Designing an antibody Fv against a DUF7344 domain

A phenylalanine flanked by two aspartates marks this site on a DUF7344 domain-containing protein from Halorubraceae. It sits at the end of a helix, near a stretch of strands rich in charged side chains. All structures and binding effects described here come from computation, and none has been measured.

The target sequence is: MTSQGLDACLELVADRRRRRIVRELRQTKDGEITVEALVDRLHDSEWAREDDSHLERDRIALHLHHNHLPKMADFDVVEYDADSGTVRYRPHERLEAILDSLPEESIPPSP

The starting Fv is: VH: QVQLVQSGAEVVKPGASVKVSCKASGYTFTYGSIHWVRQAPGQGLEWIGSIRVAFEDTNYAQKFQGRATLTVDTSISTAYMELSRLRSDDTAVYYCTREKNLSLPYLGVWGKGTTVTVSS VL: DIVMTQTPLSLSVTPGQPASISCKSSQSLLRSNGYSYLSWYLQKPGQSPQSLIYKASNRASGVPDRFSGSGSGTDFTLKISRVEAEDVGVYYCGQNIDGRVTFGSGTKVEIK

Predicted structure:
Amino acid sequence: MTSQGLDACLELVADRRRRRIVRELRQTKDGEITVEALVDRLHDSEWAREDDSHLERDRIALHLHHNHLPKMADFDVVEYDADSGTVRYRPHERLEAILDSLPEESIPPSP
Amino acid sequence: QVQLVQSGAEVVKPGASVKVSCKASGYTFTYGSIHWVRQAPGQGLEWIGSIRVAFEDTNYAQKFQGRATLTVDTSISTAYMELSRLRSDDTAVYYCTREKNLSLPYLGVWGKGTTVTVSS
Amino acid sequence: DIVMTQTPLSLSVTPGQPASISCKSSQSLLRSNGYSYLSWYLQKPGQSPQSLIYKASNRASGVPDRFSGSGSGTDFTLKISRVEAEDVGVYYCGQNIDGRVTFGSGTKVEIK
Repeated sequence: MTSQGLDACLELVADRRRRRIVRELRQTKDGEITVEALVDRLHDSEWAREDDSHLERDRIALHLHHNHLPKMADFDVVEYDADSGTVRYRPHERLEAILDSLPEESIPPSP
Repeated sequence: QVQLVQSGAEVVKPGASVKVSCKASGYTFTYGSIHWVRQAPGQGLEWIGSIRVAFEDTNYAQKFQGRATLTVDTSISTAYMELSRLRSDDTAVYYCTREKNLSLPYLGVWGKGTTVTVSS
Repeated sequence: DIVMTQTPLSLSVTPGQPASISCKSSQSLLRSNGYSYLSWYLQKPGQSPQSLIYKASNRASGVPDRFSGSGSGTDFTLKISRVEAEDVGVYYCGQNIDGRVTFGSGTKVEIK
């Protein structure tokens, strides 16, 4: 892998919220999930936590639609279809190996 | 305008290798995939493989696994296809073509082709 | 690999008349999002292929509306409502459900 290919992997995984999105997508059948279902999974996890409060489902959806999913689609890691409200993950062995090798993440802030 | 400009025709002997280049312009090269497709004289289209440019991961048709190698050099926006252990039935026009992204999963821009002739 | 079968292998059409080309896949091209990942291409004499239809029924940019695609799953059809002289060439279907592309054998369309 050239330095450019590694840089792309590292840019994608540098964001803790995108790391969680990839982990959730890896657990889905055939890599396919609705945005609504992804929001539910993220809402039930630490992903939604911002300081001492959890983001509402509508705010999680805004983060996905306007930031994370378009960026992941630009990297061709997901197929994101806003019209059907679906996400399809395209497995990437090196990206997943990097995720699996990361040290334990910091302890979340206490309320 | 989006363009894919391919290297010139090649005449090679059986058993040798060939490396065809495909220079992209008019778009962000790291967005999407480059596919390679060949067409033997008078025949249809045959997919060889693809490379997702940003991550450099590859996918090959089973027929070409182990003989084809797809690479990119993003510093010069160029994709390469190398085919080894050439046989006379590898004589074909070789095309590079671009898939923009998974939402537009078709081969939308094509090079003009590179003729590779395998001759004794 | 997914096998793509096109019929007919060739077609002679009077100018201004409709044409229809069939493509069948050995496996379903339909994903749970409701799309079938089937595309149509035209290779005019002496030219590189050009895209016509993607996801079974969507016209690529710049493609005239006389070209339409239909079908889902394993059975697909390309229709040309009024064949023009510039439509002469070989038409290919191609699938890309999982990033591994396969093509049909082609249908040669000629004007008679």

Numbering is sequential along each chain. Binder residues are marked VH or VL, and all others belong to the target. At the start, VH Phe55 lies against a hydrophobic patch around the target's Phe75, VH Arg52 hydrogen bonds to target backbone, and VL meets the strands. Each variant is compared with the best design so far.

Combining VH Leu102Phe with VL Ile97Ser is predicted to diminish binding. In CDR-H3, VH Leu102 rests against Val78, Glu79 and Arg90 and makes a backbone hydrogen bond to Asp76, while VL Ile97 only grazes Arg88. The variant has no reliable pose, and neither substitution can be singled out.

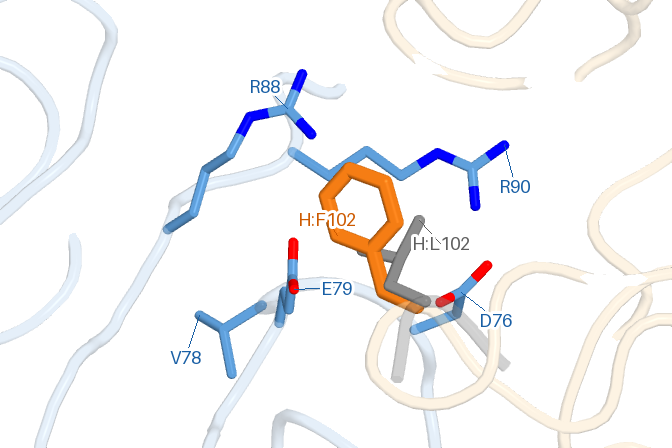
VH Leu102Phe near Asp76, Val78, Glu79 and Arg90, with the old side chain gray, the new one orange and target residues blue. Here and below, any dashes link polar atoms that lie close in one sampled model; only those that persist from model to model count as bonds in the text.

With VH Leu102Phe and VL Tyr37Ser, the Fv is expected to be a weaker binder. Serine is probably too short to replace the hydrogen bond and packing of VL Tyr37 at Glu79, though the pose is again uncertain. VH Phe102 may be too bulky, but it is not tested alone.

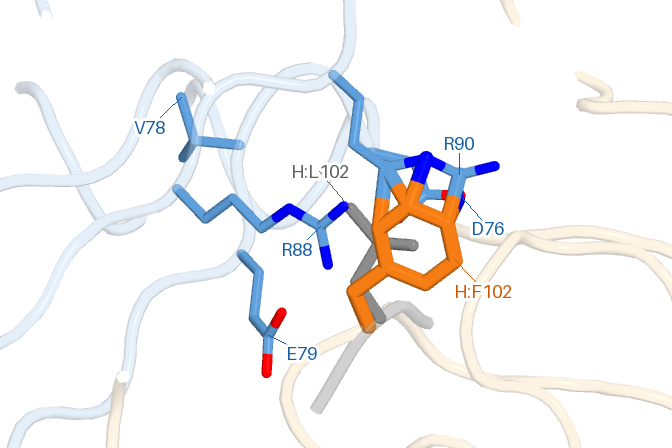
VH Leu102Phe beside Asp76, Val78, Glu79 and Arg90.

VH Asp57Tyr, in CDR-H2, is predicted to bind more weakly. The aspartate only brushes His92 and the tyrosine variant cannot be placed with confidence, so the contacts offer no explanation.

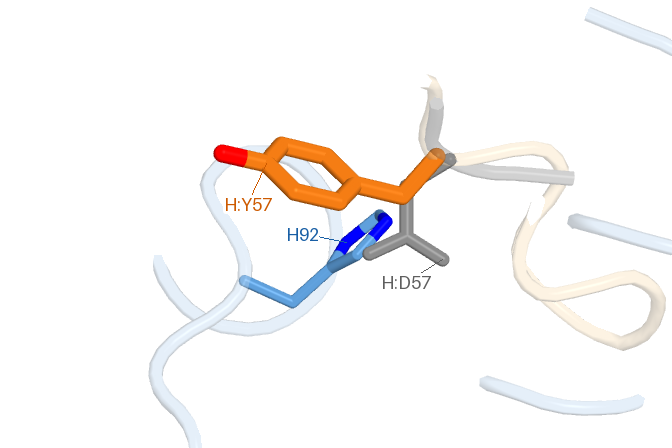
VH Asp57Tyr near His92.

VL Tyr37Met is also predicted to diminish binding. Methionine lacks the ring and hydroxyl that tyrosine presents to Glu79, a plausible cause, although no dependable pose emerges.

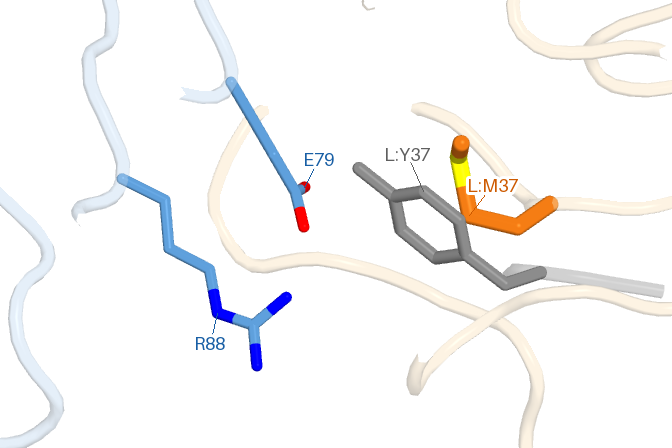
VL Tyr37Met near Glu79 and Arg88.

VH Glu99Arg is expected to make a stronger binder. In place of a CDR-H3 glutamate with no lasting contact, arginine forms a salt bridge with Glu79, and the charge reversal probably suits this acidic surface. The pose shifts too: VH Gly32 gains a backbone hydrogen bond with Asp74, while VH Leu102 leaves Asp76 and Val78. The substitution is kept.

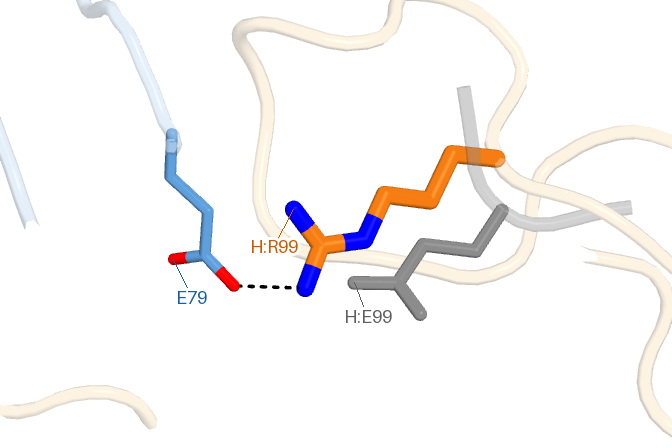
VH Glu99Arg and Glu79, with the old binder laid onto the new pose.

Together, VL Arg31Lys and VL Val101Ile are predicted to boost binding greatly. In CDR-L1, arginine forms a salt bridge with Glu32 but lies close to the like-charged Arg88. Lysine instead hydrogen bonds to the backbone of Asp30 and packs against Asp30 and Glu32, perhaps easing that repulsion. CDR-H3 also gains contacts with Ala82 and Asp83. VL residue 101 has no steady contact in either form, but an indirect contribution remains possible. Both are carried forward.

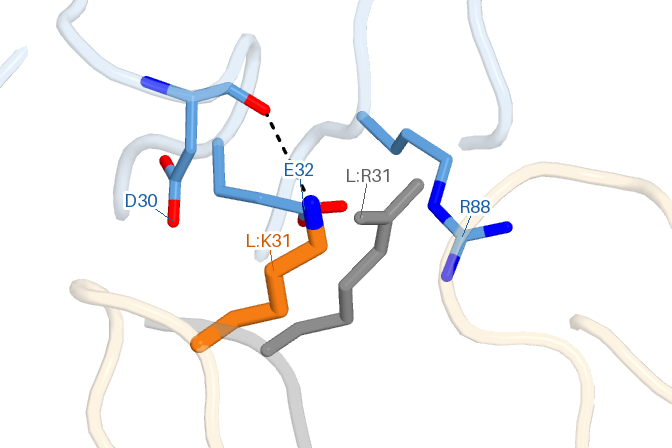
VL Arg31Lys with Asp30, Glu32 and Arg88.

The pair VH Gly32Ser and VH Ser33Ala is expected to give a much weaker binder. In CDR-H1, the glycine's backbone bonds to that of Asp74, and the serine bonds to Asp76. A side chain at VH 32 may crowd this close approach, and alanine lacks the serine's hydroxyl. With no trustworthy pose, both reasons are tentative.

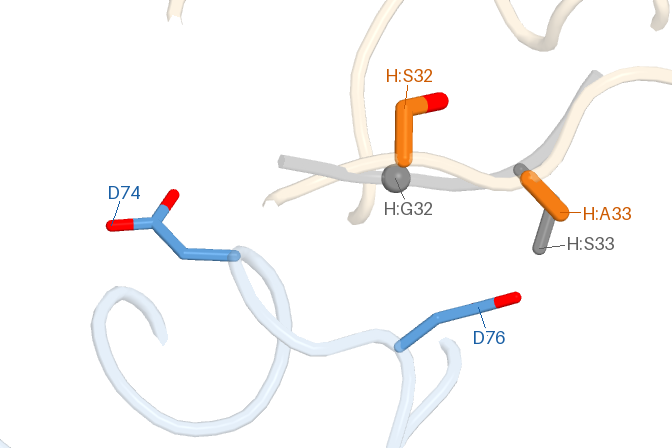
VH Gly32Ser and VH Ser33Ala near Asp74 and Asp76, with the variant laid onto the earlier design's pose.

VL Tyr35Met leaves predicted binding essentially unchanged. Tyrosine lies against Ser84 and Thr86, and methionine retains the Thr86 contact, suggesting that the ring is dispensable here. The tyrosine stays.

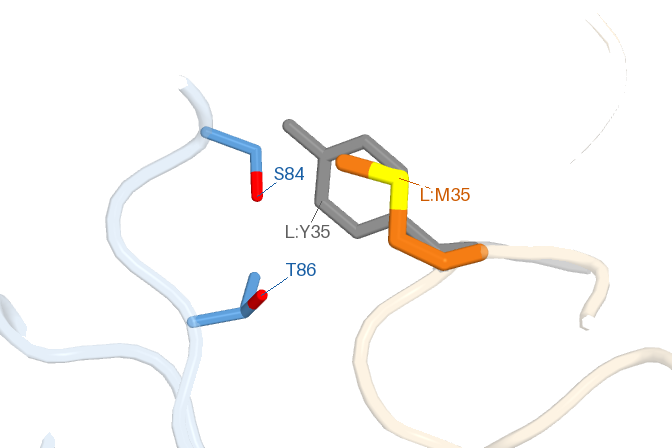
VL Tyr35Met beside Ser84 and Thr86.

A variant with VL Lys31Arg and VL Tyr37Asp is predicted to bind far more weakly. The arginine returns to Glu32 and its like-charged neighbour Arg88. VL Tyr37, which by now hydrogen bonds to Glu32 and packs against Glu32 and Arg88, becomes an aspartate with no stable contact. Either change could be responsible.

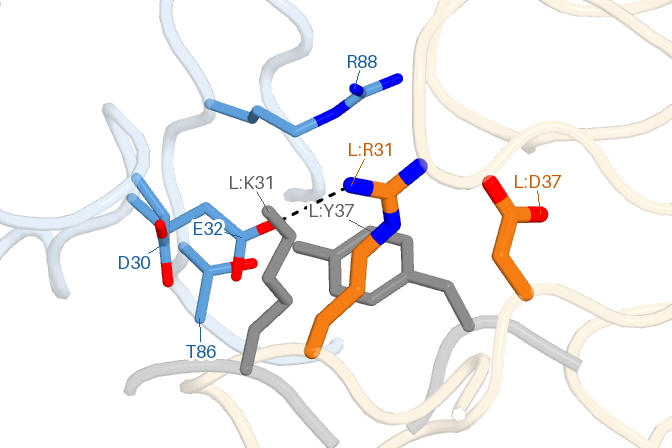
VL Lys31Arg and VL Tyr37Asp near Asp30, Glu32, Thr86 and Arg88.

Introducing VH Arg99Tyr with VH Pro105Arg is predicted to diminish binding sharply. In the best design so far, VH Arg99 bonds to the backbone of Tyr80 and VH Pro105 rests on Asp81. Losing the arginine's reach or the proline's rigidity might unsettle CDR-H3, but the variant's pose is too uncertain to say.

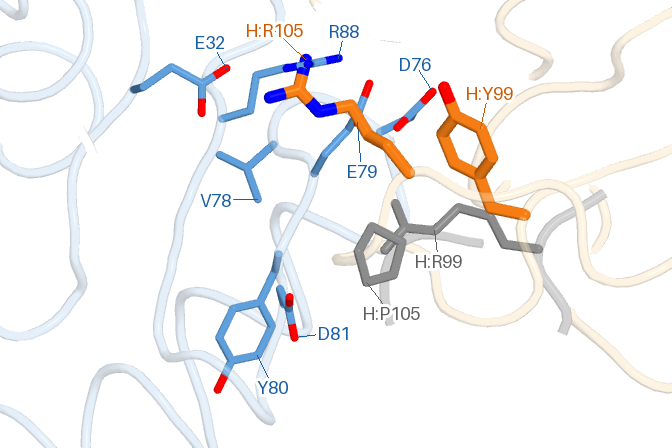
VH Arg99Tyr and VH Pro105Arg near Glu79, Tyr80 and Asp81, with the variant laid onto the earlier design's pose.

VH Glu56His is expected to be a weaker binder. The glutamate hydrogen bonds to Thr2, whereas histidine only skims Gln4, so the lost bond is the likely cost.

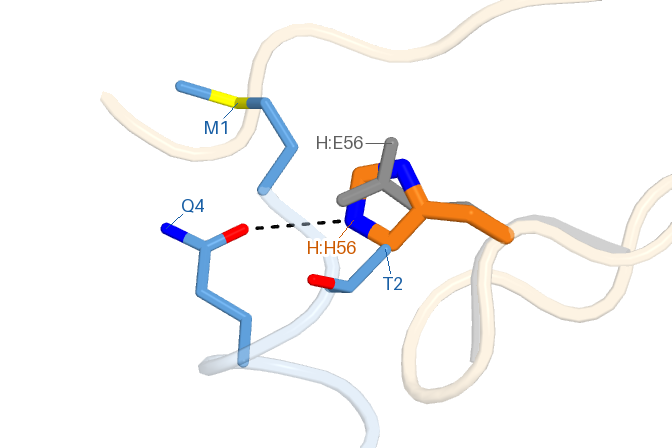
VH Glu56His near Met1, Thr2 and Gln4.

With VH Val53Lys, the Fv is predicted to bind more tightly. Both residues make the same backbone hydrogen bond to Gln4. The new contacts lie in CDR-H1, where VH Thr30 and VH Tyr31 bond to Asp74 through their backbones and the tyrosine packs against Phe75. The lysine presumably acts indirectly, perhaps through attraction to an acidic target, and it is retained.

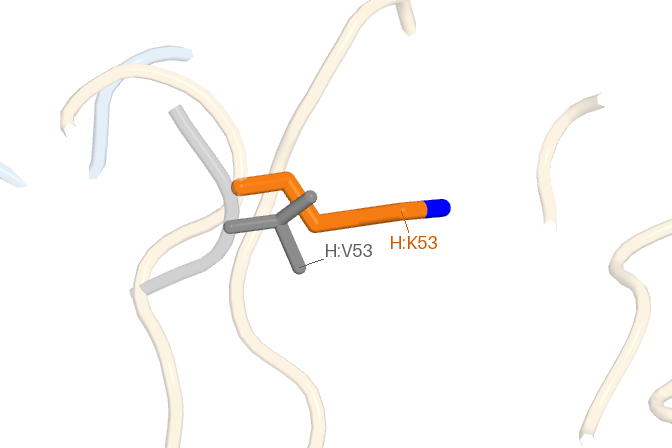
VH Val53Lys, with no target residue close enough to be drawn.

VL Tyr37Asn is predicted to bind much more weakly. Asparagine hardly reaches Glu32 and Arg88, losing the tyrosine's hydrogen bond and packing. Together with the methionine result, this suggests that the position needs both length and a polar tip.

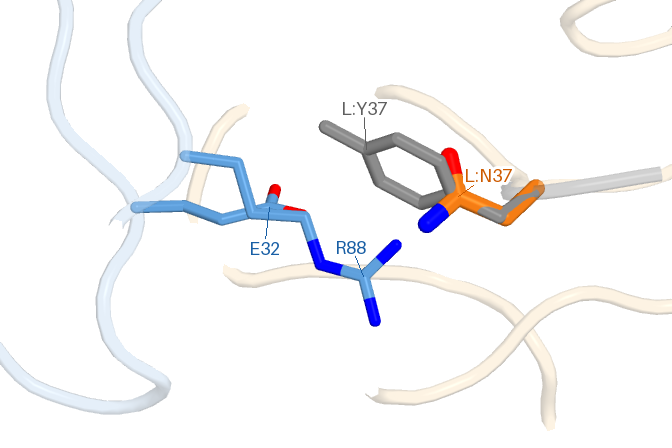
VL Tyr37Asn with Glu32 and Arg88.

VH Thr30Lys plus VH Ala54Thr is expected to make a far weaker binder. The lysine only grazes Gln4, and the backbone bonds from VH 30 and VH 31 to Asp74 disappear. VH Thr54 keeps the alanine's contacts with Gln4 and Phe75 and adds a bond to the Phe75 backbone. Its extra bulk may displace CDR-H1, but the two effects cannot be separated.

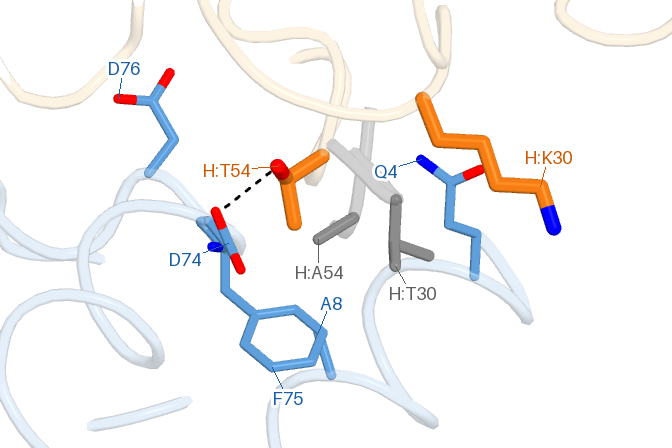
VH Thr30Lys and VH Ala54Thr near Gln4, Asp74 and Phe75.

VH Thr30Arg with VL Asn33Leu is predicted to boost binding. The arginine preserves the backbone bond to Asp74 and adds a salt bridge with Glu11. Where asparagine bonds and packs only with Glu32, leucine bonds to it through the backbone and extends its packing to Ile33, Thr34 and Thr86. Either or both may help, and both are kept.

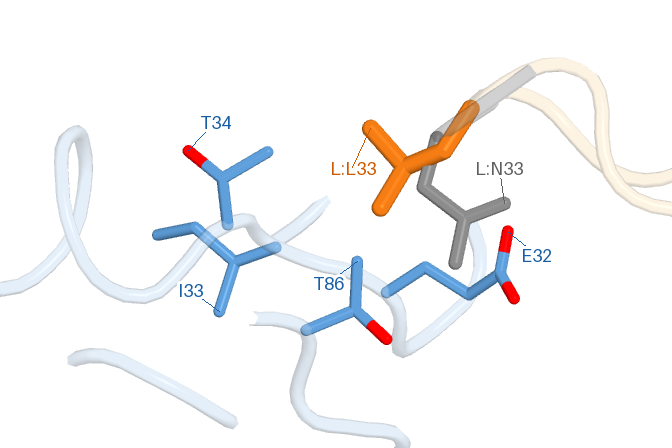
VL Asn33Leu against Glu32, Ile33, Thr34 and Thr86.

This variant is the best overall. It carries VH Thr30Arg, Val53Lys and Glu99Arg, and VL Arg31Lys, Asn33Leu and Val101Ile. Its interface is modelled with confidence, and it is predicted to bind far more tightly than the starting Fv.

The final sequence is: VH: QVQLVQSGAEVVKPGASVKVSCKASGYTFRYGSIHWVRQAPGQGLEWIGSIRKAFEDTNYAQKFQGRATLTVDTSISTAYMELSRLRSDDTAVYYCTRRKNLSLPYLGVWGKGTTVTVSS VL: DIVMTQTPLSLSVTPGQPASISCKSSQSLLKSLGYSYLSWYLQKPGQSPQSLIYKASNRASGVPDRFSGSGSGTDFTLKISRVEAEDVGVYYCGQNIDGRITFGSGTKVEIK

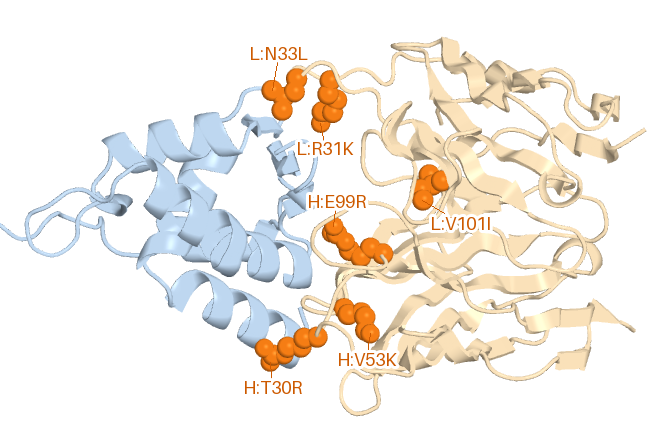
The whole final complex, with the target pale blue, the binder pale orange and side chains that differ from the start shown as orange spheres.

For this target, the predictions favor a VH that holds Asp74 through its CDR-H1 backbone, with glycine at VH 32 and a serine at VH 33 for Asp76. VH Phe55 covers the patch formed by Ala8, Cys9, Leu12, Phe75 and Val77, and VH Arg52 bonds to nearby target backbone, although neither is varied here. Positive side chains are favored at VH 53 and VH 99, and glutamate at VH 56 for Thr2. An arginine at VH 30 can reach Glu11, though its benefit is not isolated.

Along the strands, the clearest predicted preference is for tyrosine at VL 37, against Glu32 and Arg88. Lysine at VL 31 and leucine at VL 33 belong to favored pairs, and VL 35 tolerates methionine. The predictions argue against shortening VL Tyr37 or removing its hydroxyl, and against tyrosine at VH 57. Less certainly, since these changes come in pairs, they discourage extra bulk at VH 32, 54 or 102 and the loss of VH Pro105.